Target, a RidA family protein from Nocardia cyriacigeorgica: MQLTPRPRRQPDRVPGIGRNARLMEHQSEHATILGGWTGGRSSGWCDGRHVSVGPDTVRAMVSTSHNPAGAQPPAPGFAHATAAKGSTIIHLSGQVGVDESGVVADGLAAQTAQALINLGKALEAAGGTAADLVSVRFYVVDWDPSKFAELGAGGAAAREHYAFPETAVTLVGVAALFTPEHLIEVEGVAVVA

Starting nanobody, numbered sequentially rather than by an antibody scheme: QVQLQESGGGLVQAGGSLRLSCAASGSISGEYNMGWYRQAPGKQRELVAVIALGSTYYADSVKGRFTISRDNAKNTVYLQMDSLRPEDTAVYYCNAQGFILGSKDYWGQGTQVTVSS

Predicted starting complex, target first:
């Protein structure tokens, strides 16, 4: 049986584009309403003379990076494994290189940057921070090694917005993404204490 | 610990050439993404070029005129700048960063390039 190449996927409005914009607004409201976490106050309050710890300083990272003895060292920025303990597992839907206005960024480097920025925004909307990311998967249309520098450039641009930690990483090539204009999709998993 | 030191900047006439060098001190693997950025007065810093695992990427404004290269034995990254224009005038910074994600960026102190008309 001979299989013909599949036609490219139908253009479609990515459901997450509009939702990402709404999530950003809700995230801003939640941050304002909650005012921060109080874990440090309980530890220092016994007689009122102890220094209190602000909410931002008590959010501990719960993941650890693990590299087998004798294995090839991972490239800077990823680990062979991450292990995490926490109360909440956040699954991040695949993010694509589309901004709040529905504009597809031009080219692989710009789409990588925007997809990673969108990943950070989705993570914040779910109650995490960039430091909570434990794994990430890159899906790149028609991958070949000549595209490494474009992904590197996109990652560098995104780092000005979100400082993601060393995570477990998968990068694979795909024939197509949901919408033909999309060159990269990025999904992740995070764990919050 | 990585420290980066740029050199090779200076004054050059339009149409001329310069070669910038970025020497790394400390341990740096060939798997770091190395880049050149530039900042003109009153403007935001912008990407010029990246070299990662033998692949290269260039900003549209410099494509065809600039070439990034790497000598891992010397722990050095180069930017060959040909056909220079007055709008290439800026402080040029070397950068090293991990794979696409990662926590640490290293920056050089910058070297001035001035292109006279």
């Amino acid at each position: 049986m001979q299989l013909t190449p599949r036609p490219r996927r139908q253009p479609d409005r990515v459901p997450g584009i509009g939702r990402n914009a709404r999530l950003m607004e809700h995230q801003s409201e939640h941050a304002t309403i909650l005012g921060g976490w109080t874990g440090g106050r309980s530890s220092g309050w016994c007689d009122g003379r102890h220094v209190s710890v602000g909410p931002d300083t008590v959010r501990a990272m719960v993941s650890t990076s693990h590299n087998p003895a004798g294995a090839q060292p991972p490239a800077p920025g990823f680990a062979h494994a991450t292990a995490a303990k926490g109360s909440t597992i956040i699954h991040l839907s695949g993010q694509v290189g589309v901004d709040e206005s529905g504009v597809v960024a031009d080219g692989l480097a710009a789409q990588t940057a925007q997809a990673l920025i969108n990943l950070g925004k989705a993570l914040e909307a779910a109650g995490g921070t960039a430091a909570d990311l434990v794994s990430v998967r890159f899906y790149v249309v028609d991958w070949d090694p000549s595209k490494f520098a474009e992904l590197g450039a996109g990652g560098a641009a995104a780092r000005e917005h979100y400082a993601f930690p060393e995570t477990a990483v998968t990068l694979v090539g795909v024939a197509a993404l949901f919408t033909p204009e999309h060159l990269i999709e990025v999904e992740g998993v995070a764990v919050v204490a | 610990q990585v420290q980066l030191q740029e050199s090779g900047g200076g004054l050059v006439q339009a149409g001329g050439s310069l070669r910038l060098s970025c020497a790394a001190s400390g341990s740096i693997s060939g798997e770091y993404n190395m880049g050149w950025y530039r900042q003109a007065p009153g403007k935001q810093r912008e990407l010029v070029a990246v070299i990662a695992l033998g692949s290269t990427y260039y900003a549209d404004s410099v494509k065809g005129r600039f070439t990034i290269s790497r000598d891992n034995a010397k722990n050095t990254v180069y930017l060959q700048m040909d056909s220079l224009r007055p709008e290439d005038t800026a402080v040029y910074y070397c950068n090293a960063q991990g794979f696409i994600l990662g926590s640490k960026d290293y920056w050089g102190q910058g070297t001035q390039v001035t292109v006279s008309s």

Every structure and binding outcome here is predicted by computation, not measured.

## Candidate 1

Which label fits Val50Ile + Ala52Val + Gln97Asn: beneficial, detrimental or neutral?

Prediction: Beneficial, so this becomes the parent. In CDR2, the larger Ile50 and Val52 keep their contacts with the target's helical Phe148, Ala149 and Ala153. In CDR3, Asn97 loses target Ala156 but still hydrogen-bonds to Arg159. The binder shifts, and its Ser55 gains a hydrogen bond to the target's Ser146 backbone. Fuller packing against the helix may explain the gain.

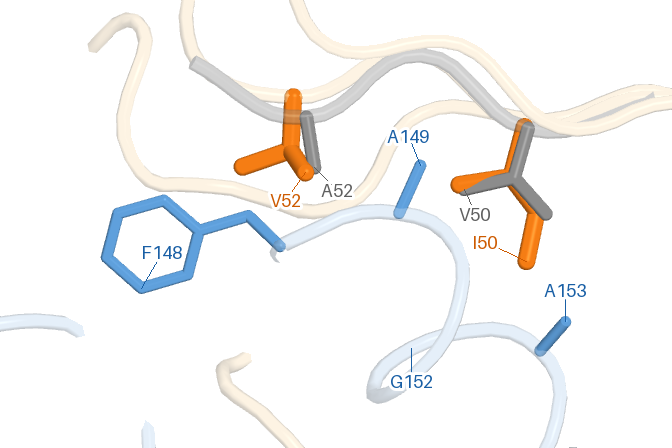
Val50Ile + Ala52Val beside Phe148, Ala149 and Ala153, with old side chains gray, new ones orange and target residues blue. Each close-up shows one of several predicted models, with close polar atoms joined by dashes; the discussion ignores those that don't recur across predictions.

## Candidate 2

Glu31Gln + Asn97Met: good idea or bad idea for binding?

Prediction: Bad idea; binding drops. In CDR1, Gln31 keeps target Ala75 but loses Pro76. Met97 lies against target Ala156 and Arg159 without asparagine's hydrogen bond, and the binder's Ile100 backbone also lets go of Arg159. Losing those polar links probably costs more than methionine's packing repays.

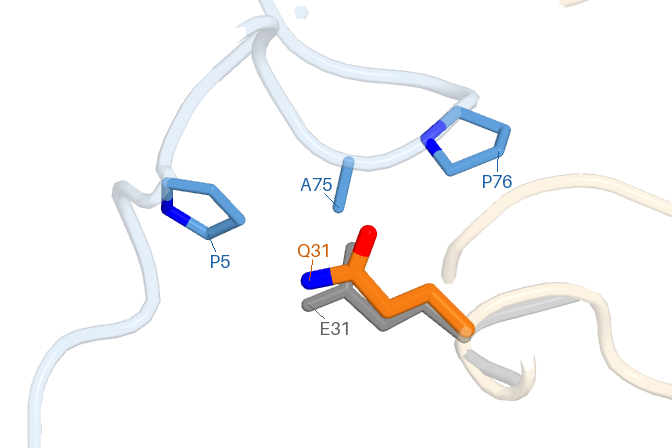
Glu31Gln near target Ala75 and Pro76.

## Candidate 3

Is Gly98Val + Phe99Tyr expected to increase affinity?

Prediction: No; a decrease is expected. In CDR3, Val98 presses on the target loop at Pro76 and Gly77, which glycine only grazed. Tyr99 rests on Ala75 and Pro76, giving up phenylalanine's backbone hydrogen bond to Pro76 and its contacts with target Phe148 and Leu171. Either added bulk or the hydroxyl could be displacing the ring.

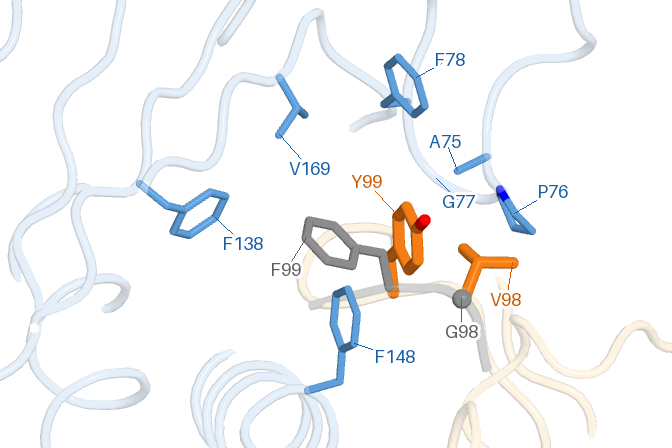
Gly98Val + Phe99Tyr near target Pro76, Gly77 and Phe148.

## Candidate 4

Is Tyr57Lys + Leu101Trp beneficial, detrimental or neutral?

Prediction: Strongly detrimental, with no reliable binding mode. The parent's CDR2 Tyr57 covers target Ala109, Ala149, Glu150 and Ala153, while its CDR3 Leu101 nestles among Leu116, Val136, Phe164 and Thr167. Lysine removes a broad aromatic face, and tryptophan may be too large for that pocket.

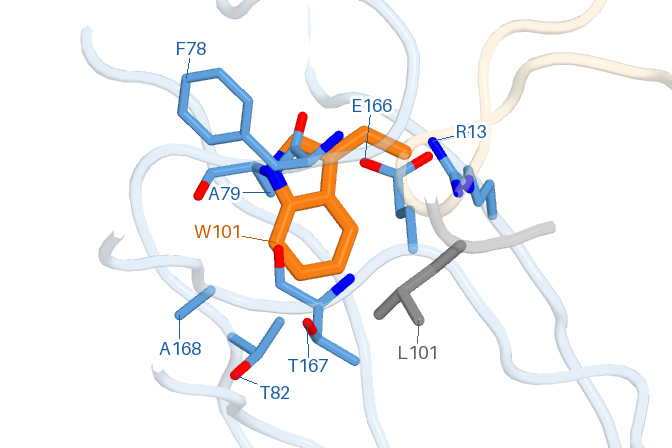
Leu101Trp laid onto the parent's pose, near target Phe78, Glu166 and Thr167.

## Candidate 5

Would Thr56Glu + Phe99Lys + Ser103Pro be a good idea or a bad one?

Prediction: Very bad; binding drops sharply and the binder's placement becomes uncertain. Thr56 in CDR2 only brushed target Ala149, and Ser103 in CDR3 had no lasting partner. Replacing Phe99's ring with a charge beside target Phe148 and Leu171 is the likeliest cause, although proline could also distort the loop.

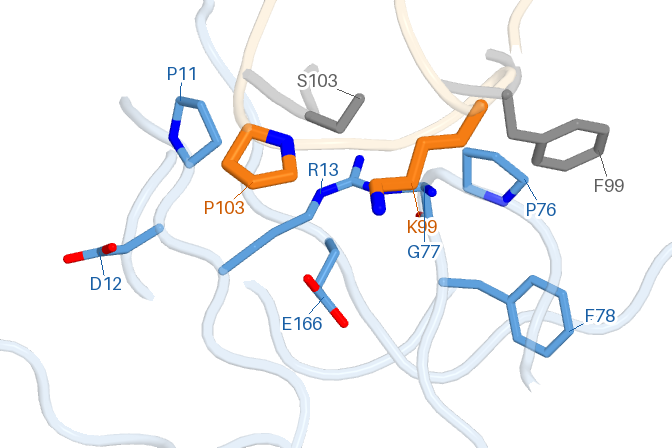
Phe99Lys + Ser103Pro laid onto the parent's pose, near target Pro76, Gly77 and Phe78.

## Candidate 6

Should Ser29Leu + Glu31Ala + Ile100Met raise affinity?

Prediction: No; a large decrease is expected, and no convincing complex forms. In CDR1, Ser29 skimmed target Pro76 and Glu31 lay against Ala75 and Pro76. In CDR3, Ile100 met target Phe138 and Leu151. Flexible methionine may fit there less snugly, but the three effects cannot be separated.

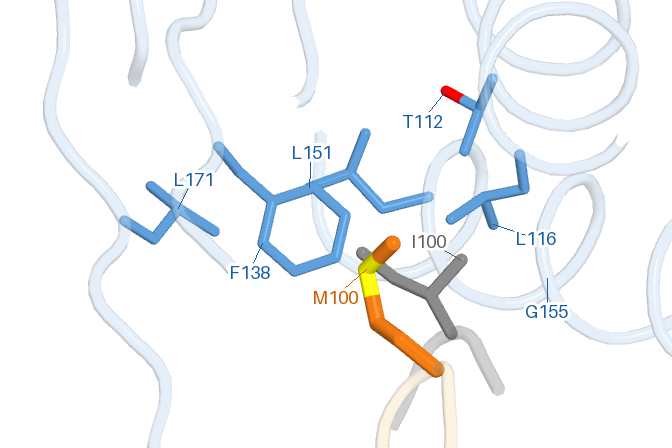
Ile100Met near target Phe138 and Leu151.

## Candidate 7

How would you label Glu31Val + Val52Met: beneficial, detrimental or neutral?

Prediction: Strongly detrimental, leaving the binding mode unresolved. Valine shortens the CDR1 side chain that reached target Ala75 and Pro76, and methionine puts a flexible chain where Val52 met Phe148 and Ala149. Those contacts do not explain so large a loss.

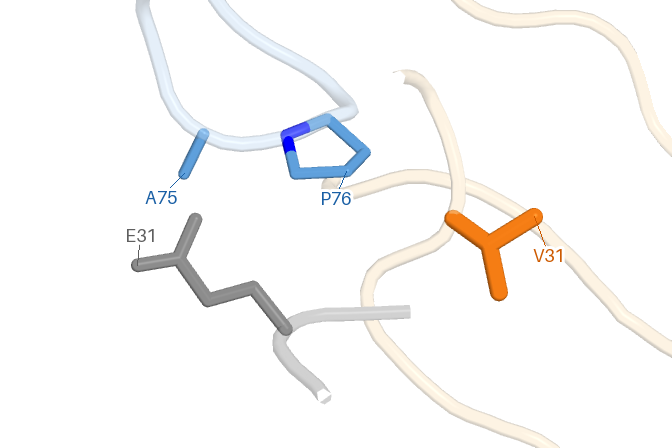
Glu31Val laid onto the parent's pose, beside target Ala75 and Pro76.

## Candidate 8

What about Tyr57Phe + Ile100Glu: good or bad for binding?

Prediction: Very bad; binding falls steeply, with no dependable pose. Phe57 keeps the ring that covered the target helix and drops only a hydroxyl. Glu100 is the stronger suspect, because burying a carboxylate against the target's nonpolar Phe138 and Leu151 would be costly.

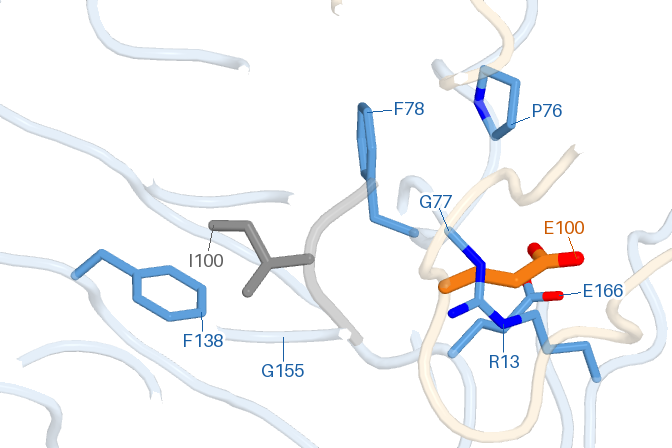
Ile100Glu laid onto the parent's pose, near target Phe78, Phe138 and Gly155.

## Candidate 9

Is Asn97Tyr + Ile100Leu expected to increase affinity?

Prediction: Yes, an increase is expected, making this the parent. Tyr97 trades asparagine's Arg159 hydrogen bond for bonds to the target backbone at Gly152 and Ala156, and leans on Ala156 and Arg159. Leu100 keeps target Phe138 and Leu151. The backbone bond to Arg159 passes from binder position 100 to Ser103, and Leu101 loses target Leu116. Tyrosine's blend of packing and polarity plausibly suits this helix.

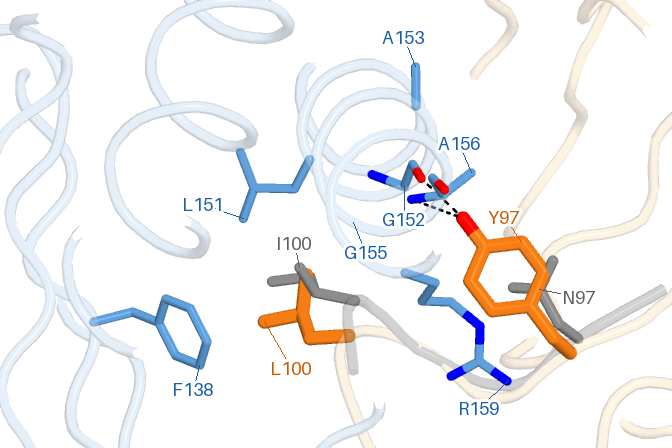
Asn97Tyr + Ile100Leu near target Phe138, Leu151, Gly152, Ala156 and Arg159.

## Candidate 10

Which describes Ile50Ala + Leu101Trp + Ser103Thr: beneficial, detrimental or neutral?

Prediction: Strongly detrimental; the binder finds no trustworthy position. Alanine trims the side chain that touched target Ala153, and threonine adds branching where Ser103's backbone bonded to Arg159. Tryptophan again accompanies a collapse, suggesting crowding at target Val136 and Phe164, though it is never tested alone.

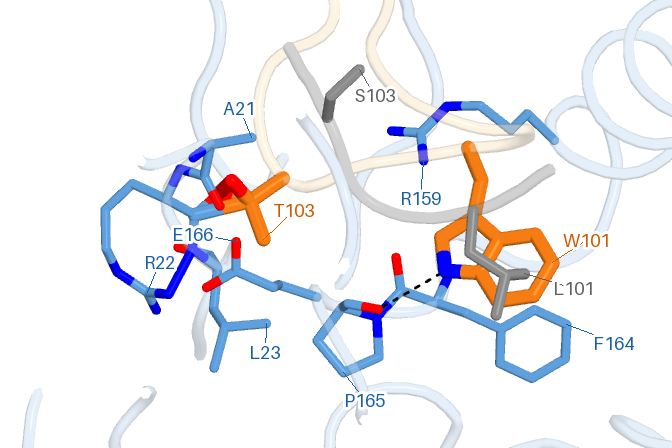
Leu101Trp + Ser103Thr near target Arg159, Phe164 and Pro165.

## Candidate 11

Ile50Tyr + Gly102Ile: good idea or bad idea?

Prediction: Very bad idea; binding drops sharply. Tyr50 moves from target Ala153 to Ala156. In CDR3, Ile102 touches target Phe164 and Pro165 but loses glycine's backbone hydrogen bond to Phe164, and the binder's Ser103 releases Arg159. New packing elsewhere, including on target Leu116, does not compensate. Glycine may be what lets this loop approach closely.

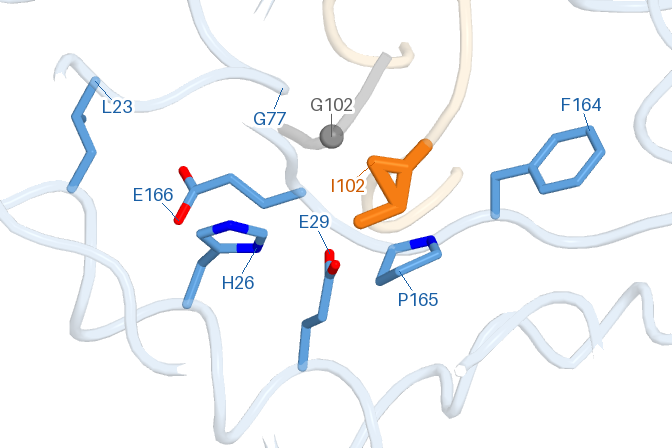
Gly102Ile beside target Phe164 and Pro165.

## Candidate 12

Should Val52Phe + Leu101Ile strengthen binding?

Prediction: Yes, a gain is expected, and both mutations carry forward. Phe52 offers target Phe148 and Ala149 a broader surface than valine did. Ile101 keeps Val136 and Phe164 and regains Leu116. As the binder shifts, its Phe99 reaches target Val169 and its Asp105 packs against Arg159, while its Glu31 leaves Ala75 and Pro76 and its Ser55 loses the Ser146 hydrogen bond. Better hydrophobic fit apparently outweighs those losses.

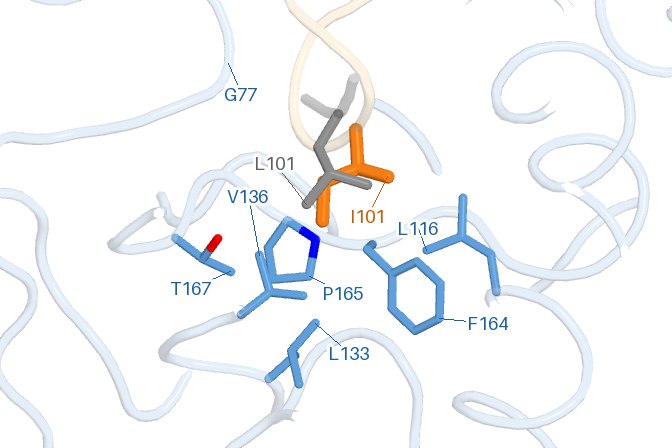
Leu101Ile among target Leu116, Val136 and Phe164.

## Candidate 13

Is Ser29Asp + Asp105Glu beneficial, detrimental or neutral?

Prediction: Detrimental. Position 29 in CDR1 has no persistent target contact before or after. In CDR3, Glu105 retains the salt bridge to target Arg159 but loses aspartate's packing against it. The longer acid may hold this pairing less favorably.

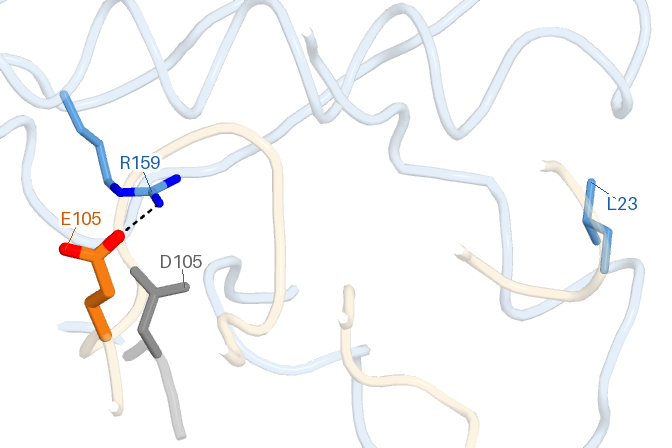
Asp105Glu near target Leu23 and Arg159.

## Candidate 14

Is Ser103Thr + Asp105Glu a good or bad idea for binding?

Prediction: Bad idea; binding weakens. Thr103 touches target Ala163, whereas serine grazed Gly77. This time Glu105 keeps both the salt bridge and the packing with Arg159, so the contacts leave the decline unexplained. Glutamate's recurrence hints that the shorter aspartate fits better.

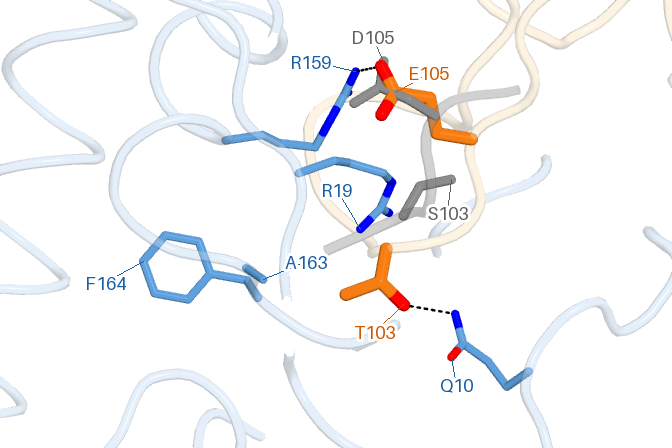
Ser103Thr + Asp105Glu near target Arg159, Ala163 and Phe164.

## Candidate 15

Is Ser29Asp + Gly98Pro expected to increase affinity?

Prediction: No; a decrease is expected. Asp29 again finds no steady partner. Pro98 sits against target Pro76, which glycine scarcely reached, but the binder adopts a different pose. As with valine here, extra contact brings no net gain, perhaps because CDR3 needs glycine's small size or flexibility.

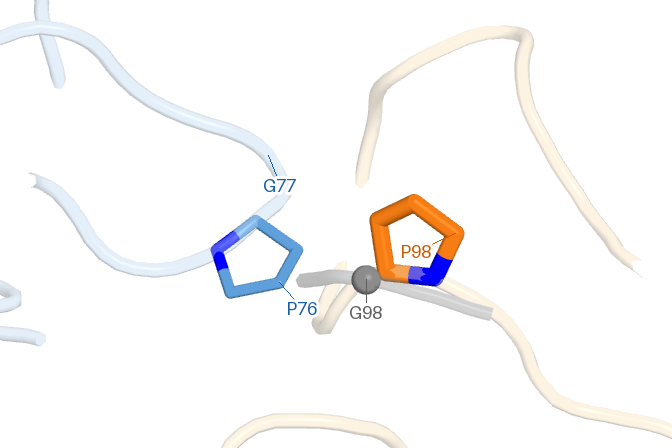
Gly98Pro beside target Pro76 and Gly77.

## The resulting design

Candidate 12 is the best overall, with a confidently modelled interface and predicted binding far better than the start's. It carries Val50Ile + Ala52Phe + Gln97Tyr + Ile100Leu + Leu101Ile.

Final sequence: QVQLQESGGGLVQAGGSLRLSCAASGSISGEYNMGWYRQAPGKQRELVAIIFLGSTYYADSVKGRFTISRDNAKNTVYLQMDSLRPEDTAVYYCNAYGFLIGSKDYWGQGTQVTVSS

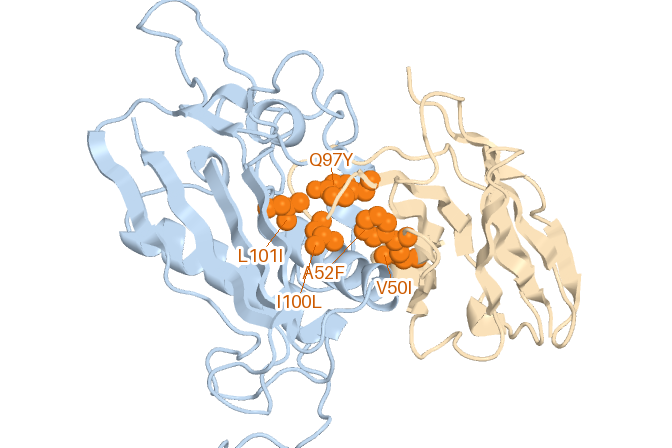
The final complex, target pale blue and binder pale orange, with side chains that differ from the start as orange spheres.

## What this target wants

The predictions favor a hydrophobic CDR3 tip: Phe99 against target Phe148 and Val169, and branched aliphatic residues at 100 and 101 against Phe138, Leu151, Leu116, Val136 and Phe164. Backbone hydrogen bonds tie binder Phe99 to target Pro76 and binder Gly102 to target Phe164.

Along the target helix from Phe148 to Ala153, they favor isoleucine at binder position 50 and aromatic rings at 52 and 57, with Ser55 bonding to the Ala149 backbone. Target Arg159 is best met by Tyr97 and the short acid Asp105, while binder Lys104 pairs with target Asp47.

The predictions disfavor charges at binder positions 99 and 100, tryptophan at 101, replacing the glycines at 98 and 102, and lengthening Asp105. Because every candidate combines mutations, these single-position preferences remain inferences.